Q: A phenylalanine on one of the target's loops meets the binder, in a site that also spans a greasy helical stretch and several strands. The target is a DUF2808 domain-containing protein from Synechococcus sp., and the design is a 79-residue minibinder.

Target: MNVFRYMMIALLSLGLFPQPSFSKNLLPNIQEAYANPNSTGTVFSNYYILINIGHGNIEALSMTIPKKLGVINGISVIDEAGNKVEMSYTIDNYLVRLSFDKPVHQENLKIVLKSVKDSNINARSWFFYLSAKLRGESDFIPFGTARINTYD

Starting binder: DDDDDDDDEALAAEILRLYREAKRLAAEAEARGNANATAILERQIKIDMAENPGDFELLILSLRFHIEWLEDYMAKHSQ

Modelled complex:
């Protein structure tokens, strides 16, 4: 039995039909995610998550960190031109919170996890779950899951 | 690993189970005032599948994180 056929049948039976009333270009979406260098033997790497901001007025971003990911030595956000975007961040119990005091007007942002030391010798996939809080809203809303691969 | 049909079948079954659970929780969140909970879930899954075709592991993890978000929402709005 082809599992792809199972997936297609299951998804169709669940009624995944386009919802014309939910036109939310307000949430960001993930465009790309990668490590550089992407080798598991590297002393440190920067991890990058590129997001398209969408049309929403972003107040904050939230990101889960894989439990076994190594030390993260800072977080920055840059725009397409490489210019630093002002934000503050906290890291607490595998949860990153990024806060933007000023409205984000850029079309795209790159989140940079600086100098990540991956202590795992073997190739890995690291998964990050992202949520956004729009200005005027009380809750974070999930918008994507990023995969960053490392290679041995 | 080349036992892909058996592994894929198990992954697809887990995805279906998680999706049904997420849908149930989304309906409960709507009853508590989050009118968009189901639409947000459907958006997430549509994007995950479109951007990552065939990535069952990502979809499973995304669903698990989404379920946690729904549970946290309901804990915050339980009064």
């Amino acid at each position: 039995m082809n599992v792809f056929r199972y997936m297609m049948i299951a998804l169709l039976s669940l009624g995944l039909f386009p919802q014309p009333s939910f036109s939310k270009n307000l949430l960001p979406n993930i465009q790309e995610a990668y490590a550089n260098p992407n080798s598991t033997g590297t002393v440190f790497s920067n991890y990058y998550i590129l997001i398209n901001i969408g049309h929403g007025n972003i107040e904050a971003l939230s990101m889960t960190i894989p439990k076994k990911l190594g030390v993260i030595n800072g977080i920055s956000v840059i725009d397409e031109a490489g210019n630093k975007v002002e934000m503050s961040y906290t890291i607490d119990n595998y949860l990153v919170r990024l806060s933007f005091d000023k409205p984000v007007h850029q079309e795209n942002l790159k989140i940079v996890l600086k100098s990540v030391k991956d202590s795992n010798i073997n190739a890995r996939s690291w998964f990050f779950y992202l949520s956004a809080k729009l200005r005027g809203e009380s809750d974070f809303i999930p918008f994507g899951t990023a995969r960053i691969n490392t290679y041995d | 690993d080349d036992d892909d049909d058996d592994d894929d079948e198990a992954l697809a079954a887990e995805i279906l189970r998680l999706y049904r659970e997420a849908k149930r929780l989304a309906a409960e969140a709507e009853a508590r005032g989050n009118a968009n909970a189901t639409a947000i879930l459907e958006r997430q899954i549509k994007i995950d599948m479109a951007e990552n075709p065939g990535d069952f592991e990502l979809l499973i993890l995304s669903l698990r994180f989404h379920i946690e978000w729904l549970e946290d929402y309901m804990a915050k709005h339980s009064q």

How should the results be read?

A: Every structure and outcome here is computed, and only experiments could confirm them. Each candidate is compared with the reference, the best design so far.

Q: What does R43L do in the binder's second helix?

A: It ranks worse. R43 lies against the target's loop phenylalanine, F22, and against L27, while hydrogen bonding to the P28 backbone. Leucine cannot make that bond, and the model finds no reliable placement for this candidate.

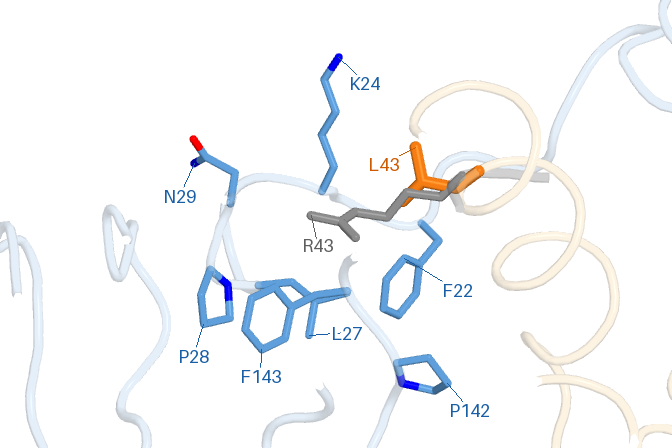
R43L near target F22, L27 and P28, with the old side chain gray, the new one orange and target residues blue. In every panel, a dashed line is a polar contact in that particular model; the discussion ignores those that don't recur across predictions.

Q: And R43V together with M49K?

A: The pair is predicted to be harmful. Valine lacks arginine's reach and hydrogen bonding, while lysine puts a charge where M49 touches the target's L11. The docking is uncertain, and either swap could be responsible.

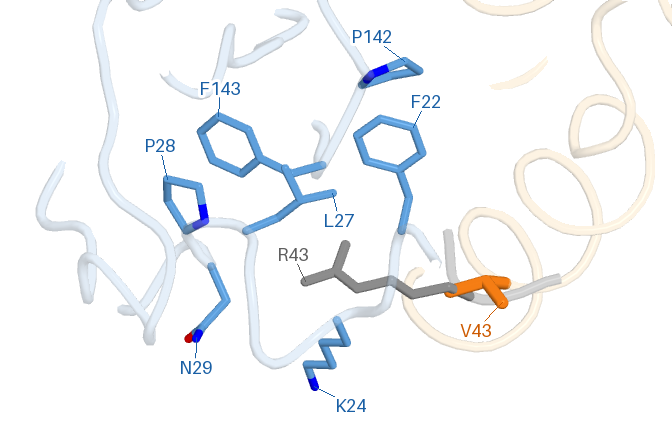
R43V near target F22, L27 and P28.

Q: How does I40L fare in the same helix?

A: It is less likely to bind, by the model. Both side chains rest on the target's I141, so the contacts don't explain the drop. Moving the branch point may spoil the fit.

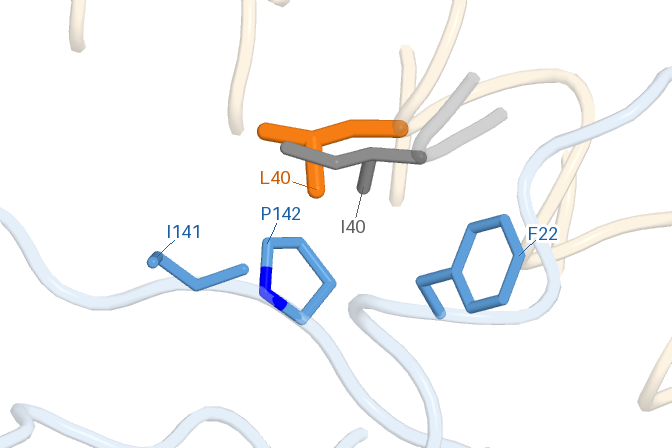
I40L beside target F22, I141 and P142.

Q: What about R43M?

A: It ranks worse, with no dependable bound structure. Methionine is long and flexible but cannot donate a side-chain hydrogen bond. Together with leucine, it suggests that grease alone cannot replace arginine's polar tip near the target's P28.

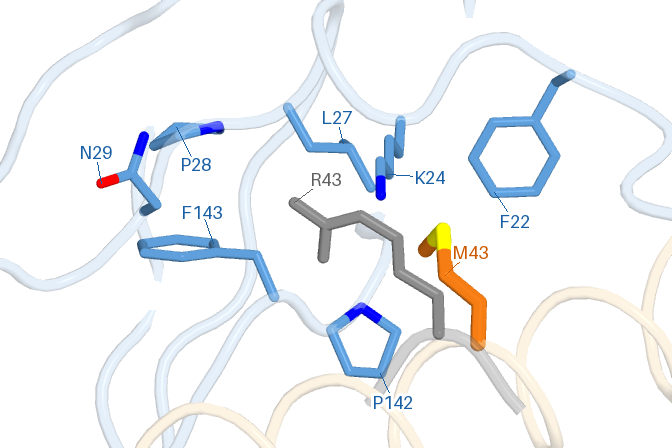
R43M near target F22, L27 and P28.

Q: In the third helix, what happens with S62E?

A: The swap is predicted to be harmful. The small hydroxyl of S62 hydrogen bonds to the target's T145. Glutamate leaves the binding arrangement unclear, perhaps because it is too long or its charge is costly to bury.

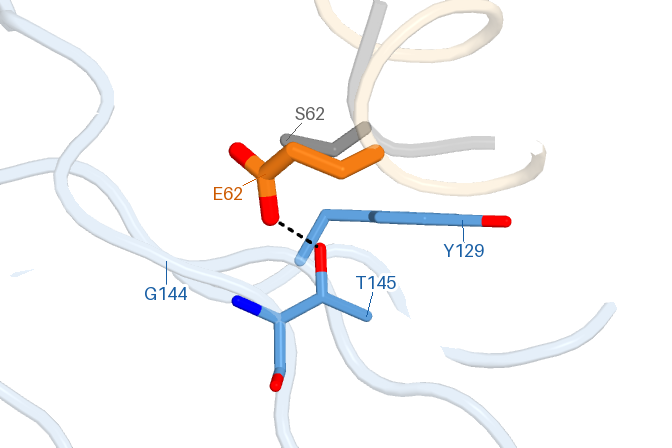
S62E beside target Y129, G144 and T145.

Q: And I40R?

A: It is much less likely to bind, by the model, and cannot be placed with confidence. A long, charged side chain probably suits the target's nonpolar I141 poorly compared with compact isoleucine.

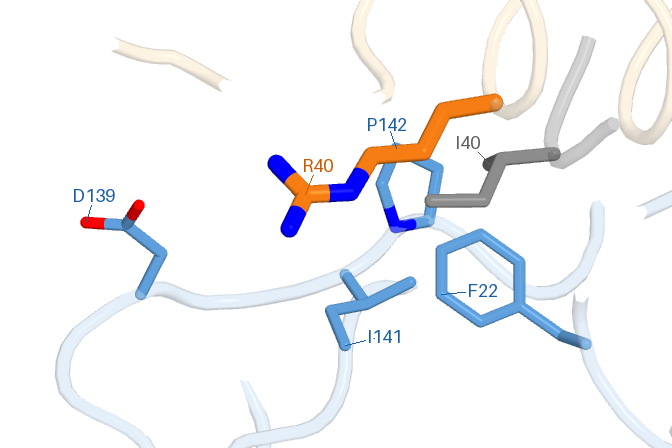
I40R beside target F22, I141 and P142.

Q: What comes of combining E57W and H77Y?

A: The candidate ranks far worse, and its docking is unresolved. E57, in the third helix, touches the target's F127 and forms a salt bridge with R147, which tryptophan cannot do. H77, near the binder's end, only grazes the target's D139. The lost charge pair is a plausible cause, but neither swap is isolated.

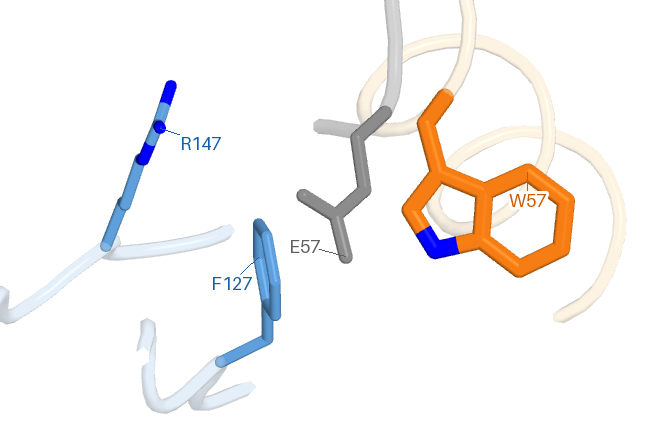
E57W beside target F127 and R147.

Q: What does N36L do in the loop before the second helix?

A: It is predicted to be harmless, with no clear gain. Leucine leans on the target's F22 just as asparagine does. New contacts appear elsewhere, with the target's F4, M8 and G144, but the reference stays.

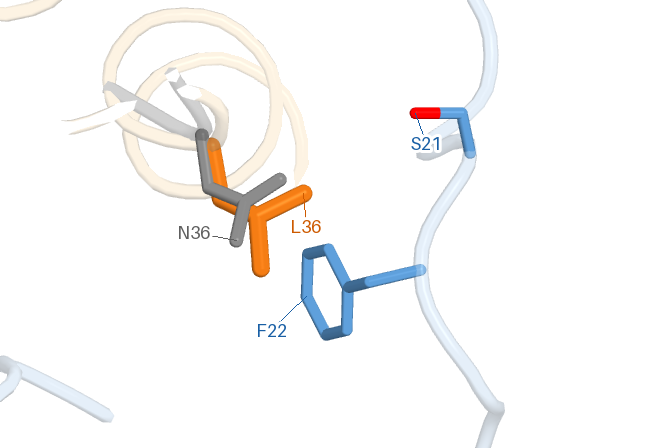
N36L beside target S21 and F22.

Q: How does E57D compare?

A: It ranks worse, without a trustworthy placement. Aspartate keeps the charge but is one carbon shorter, so it may struggle to reach the target's R147 while also covering F127.

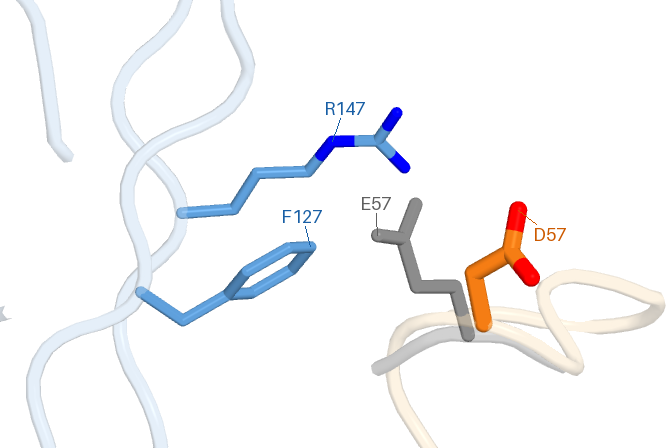
E57D beside target F127 and R147.

Q: And F65Y, in the third helix?

A: It is predicted to be very harmful. F65 sits against the target's Y129, and adding a hydroxyl leaves no convincing complex. The ring's tip may have no room, or no polar partner, for that group.

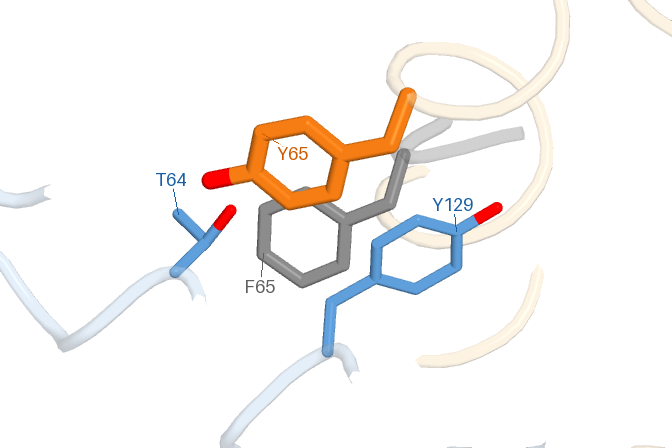
F65Y beside target T64 and Y129.

Q: What about N36L paired with E51R?

A: This candidate ranks better, and both swaps enter the reference. E51, in the second helix, has no lasting target contact, whereas R51 hydrogen bonds to the target's N29. L36 still meets F22. Elsewhere, the binder's L61 gains contact with Y129 and F65 with P142, while H66 loses a backbone hydrogen bond to Y129. Since N36L alone is neutral, arginine probably supplies the gain.

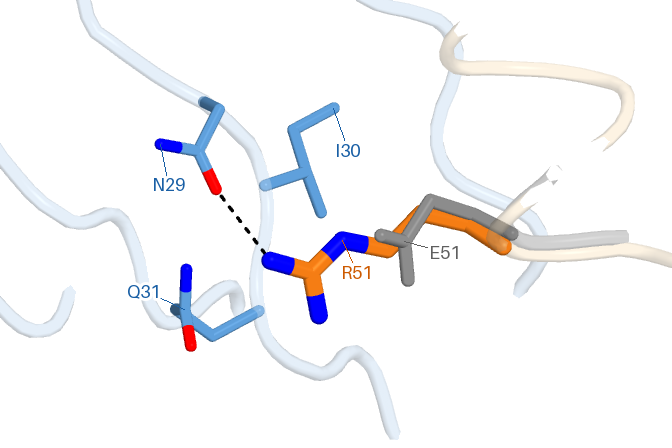
E51R beside target N29, I30 and Q31.

Q: What does E42R do in the second helix?

A: It ranks about the same and is not kept. E42 touches the target's L16 and Q19, while arginine finds no steady partner. The binder shifts: its Q44 gains a hydrogen bond to the target's F143 backbone and I40 reaches L27, but L36 leaves F22 and R43 loses L27 and P28. These changes may cancel out.

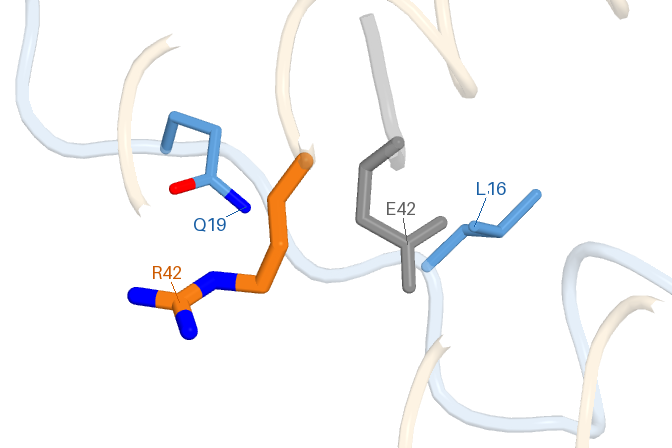
E42R beside target L16 and Q19.

Q: And E42M?

A: It is less likely to bind, by the model. Methionine keeps the target's L16 and trades Q19 for F17, and the binder shifts again. That nonpolar pairing looks reasonable, so the contacts leave the loss unexplained.

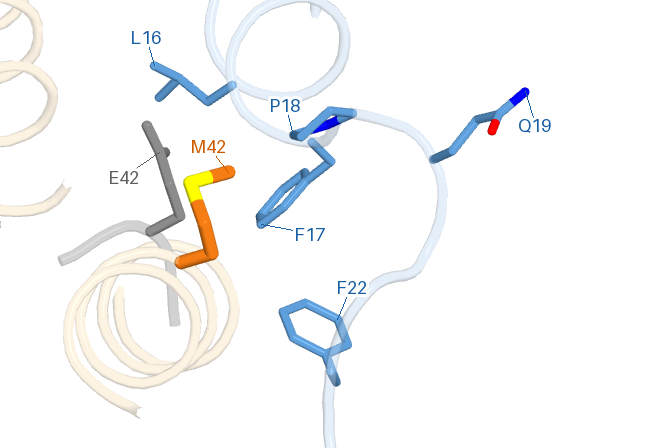
E42M beside target L16, F17 and Q19.

Q: What happens with L61G, in the third helix?

A: It ranks far better and becomes the reference. L61 lies on the target's F127 and Y129, whereas glycine only brushes Y129. The binder's R43 gains contact with F143 and F56 with F4, while E57 loses its salt bridge to R147. Glycine usually weakens helices, and these contacts hardly explain so large a gain. Removing bulk may let the helix settle more comfortably against the aromatic rings.

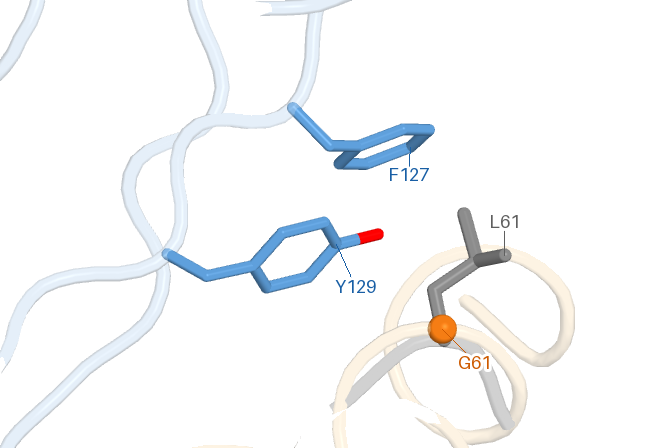
L61G beside target F127 and Y129.

Q: What about F56L, at the start of that helix?

A: The swap is predicted to be harmful. F56 meets the target's F4, while leucine touches M7 instead. The broader aromatic ring probably covers this greasy target helix better.

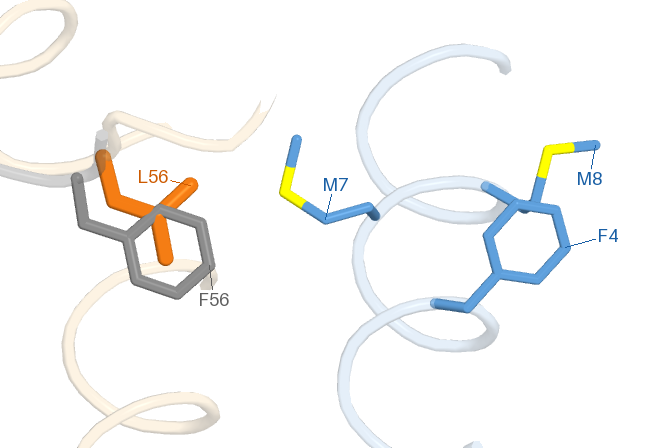
F56L beside target F4, M7 and M8.

Q: How does Q44N fare in the second helix?

A: It is predicted to be helpful and joins the reference. Q44 touches the target's G144 and hydrogen bonds to T145. The shorter asparagine instead bonds to the P142 backbone and rests on F143. The binder's D48 takes over bonding to T145 from Q44 and S62, and F65 reaches T64, while R43 loses its packing on F143 and R51 a bond to the Q31 backbone. The shorter amide may fit the target's backbone more neatly.

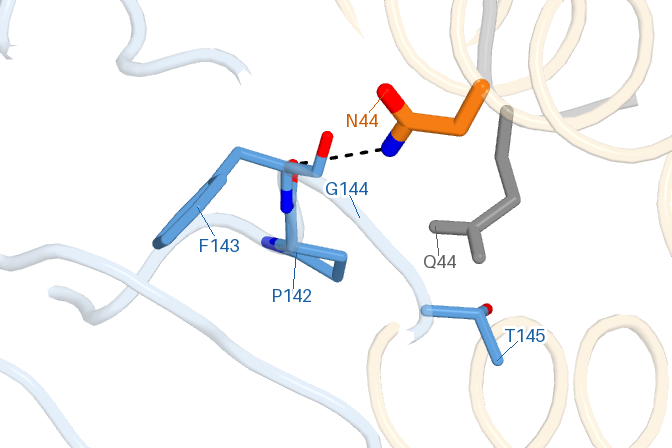
Q44N beside target P142, F143, G144 and T145.

Q: And I40V?

A: It is predicted to be harmless but no improvement, so I40 stays. Both residues touch the target's F22 and I141. Valine, like isoleucine, branches next to the backbone, which may be why it is tolerated where leucine and arginine are not.

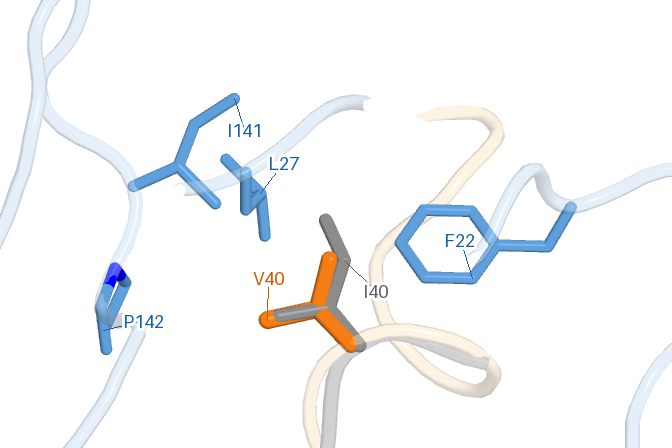
I40V beside target F22, L27 and I141.

Q: Which design is best overall?

A: The one carrying N36L, Q44N, E51R and L61G. It ranks far better than the start, and its interface is predicted with confidence.

Final binder: DDDDDDDDEALAAEILRLYREAKRLAAEAEARGNALATAILERNIKIDMARNPGDFELLIGSLRFHIEWLEDYMAKHSQ

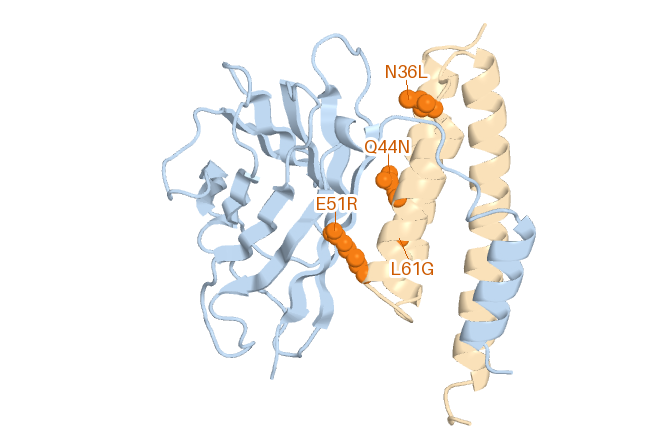
The final complex, with the target pale blue, the binder pale orange and side chains changed from the start as orange spheres.

Q: What does this target want from a binder?

A: The predictions favor nonpolar cover for its greasy patches, with polar groups of the right length between them. On the binder, that means isoleucine or valine at 40 against the target's F22 and I141, phenylalanine at 56 against the helix bearing M7, and phenylalanine at 65 against Y129. Arginine at 43 and asparagine at 44 bond to the target's backbone, and arginine at 51 reaches N29. Glycine is favored over leucine at 61, beside the target's aromatic rings.

The predictions disfavor nonpolar replacements at binder position 43, leucine or arginine at 40, methionine at 42, leucine at 56, glutamate at 62 and tyrosine at 65. Glutamate also beats aspartate at 57, although its salt bridge is absent from the best design.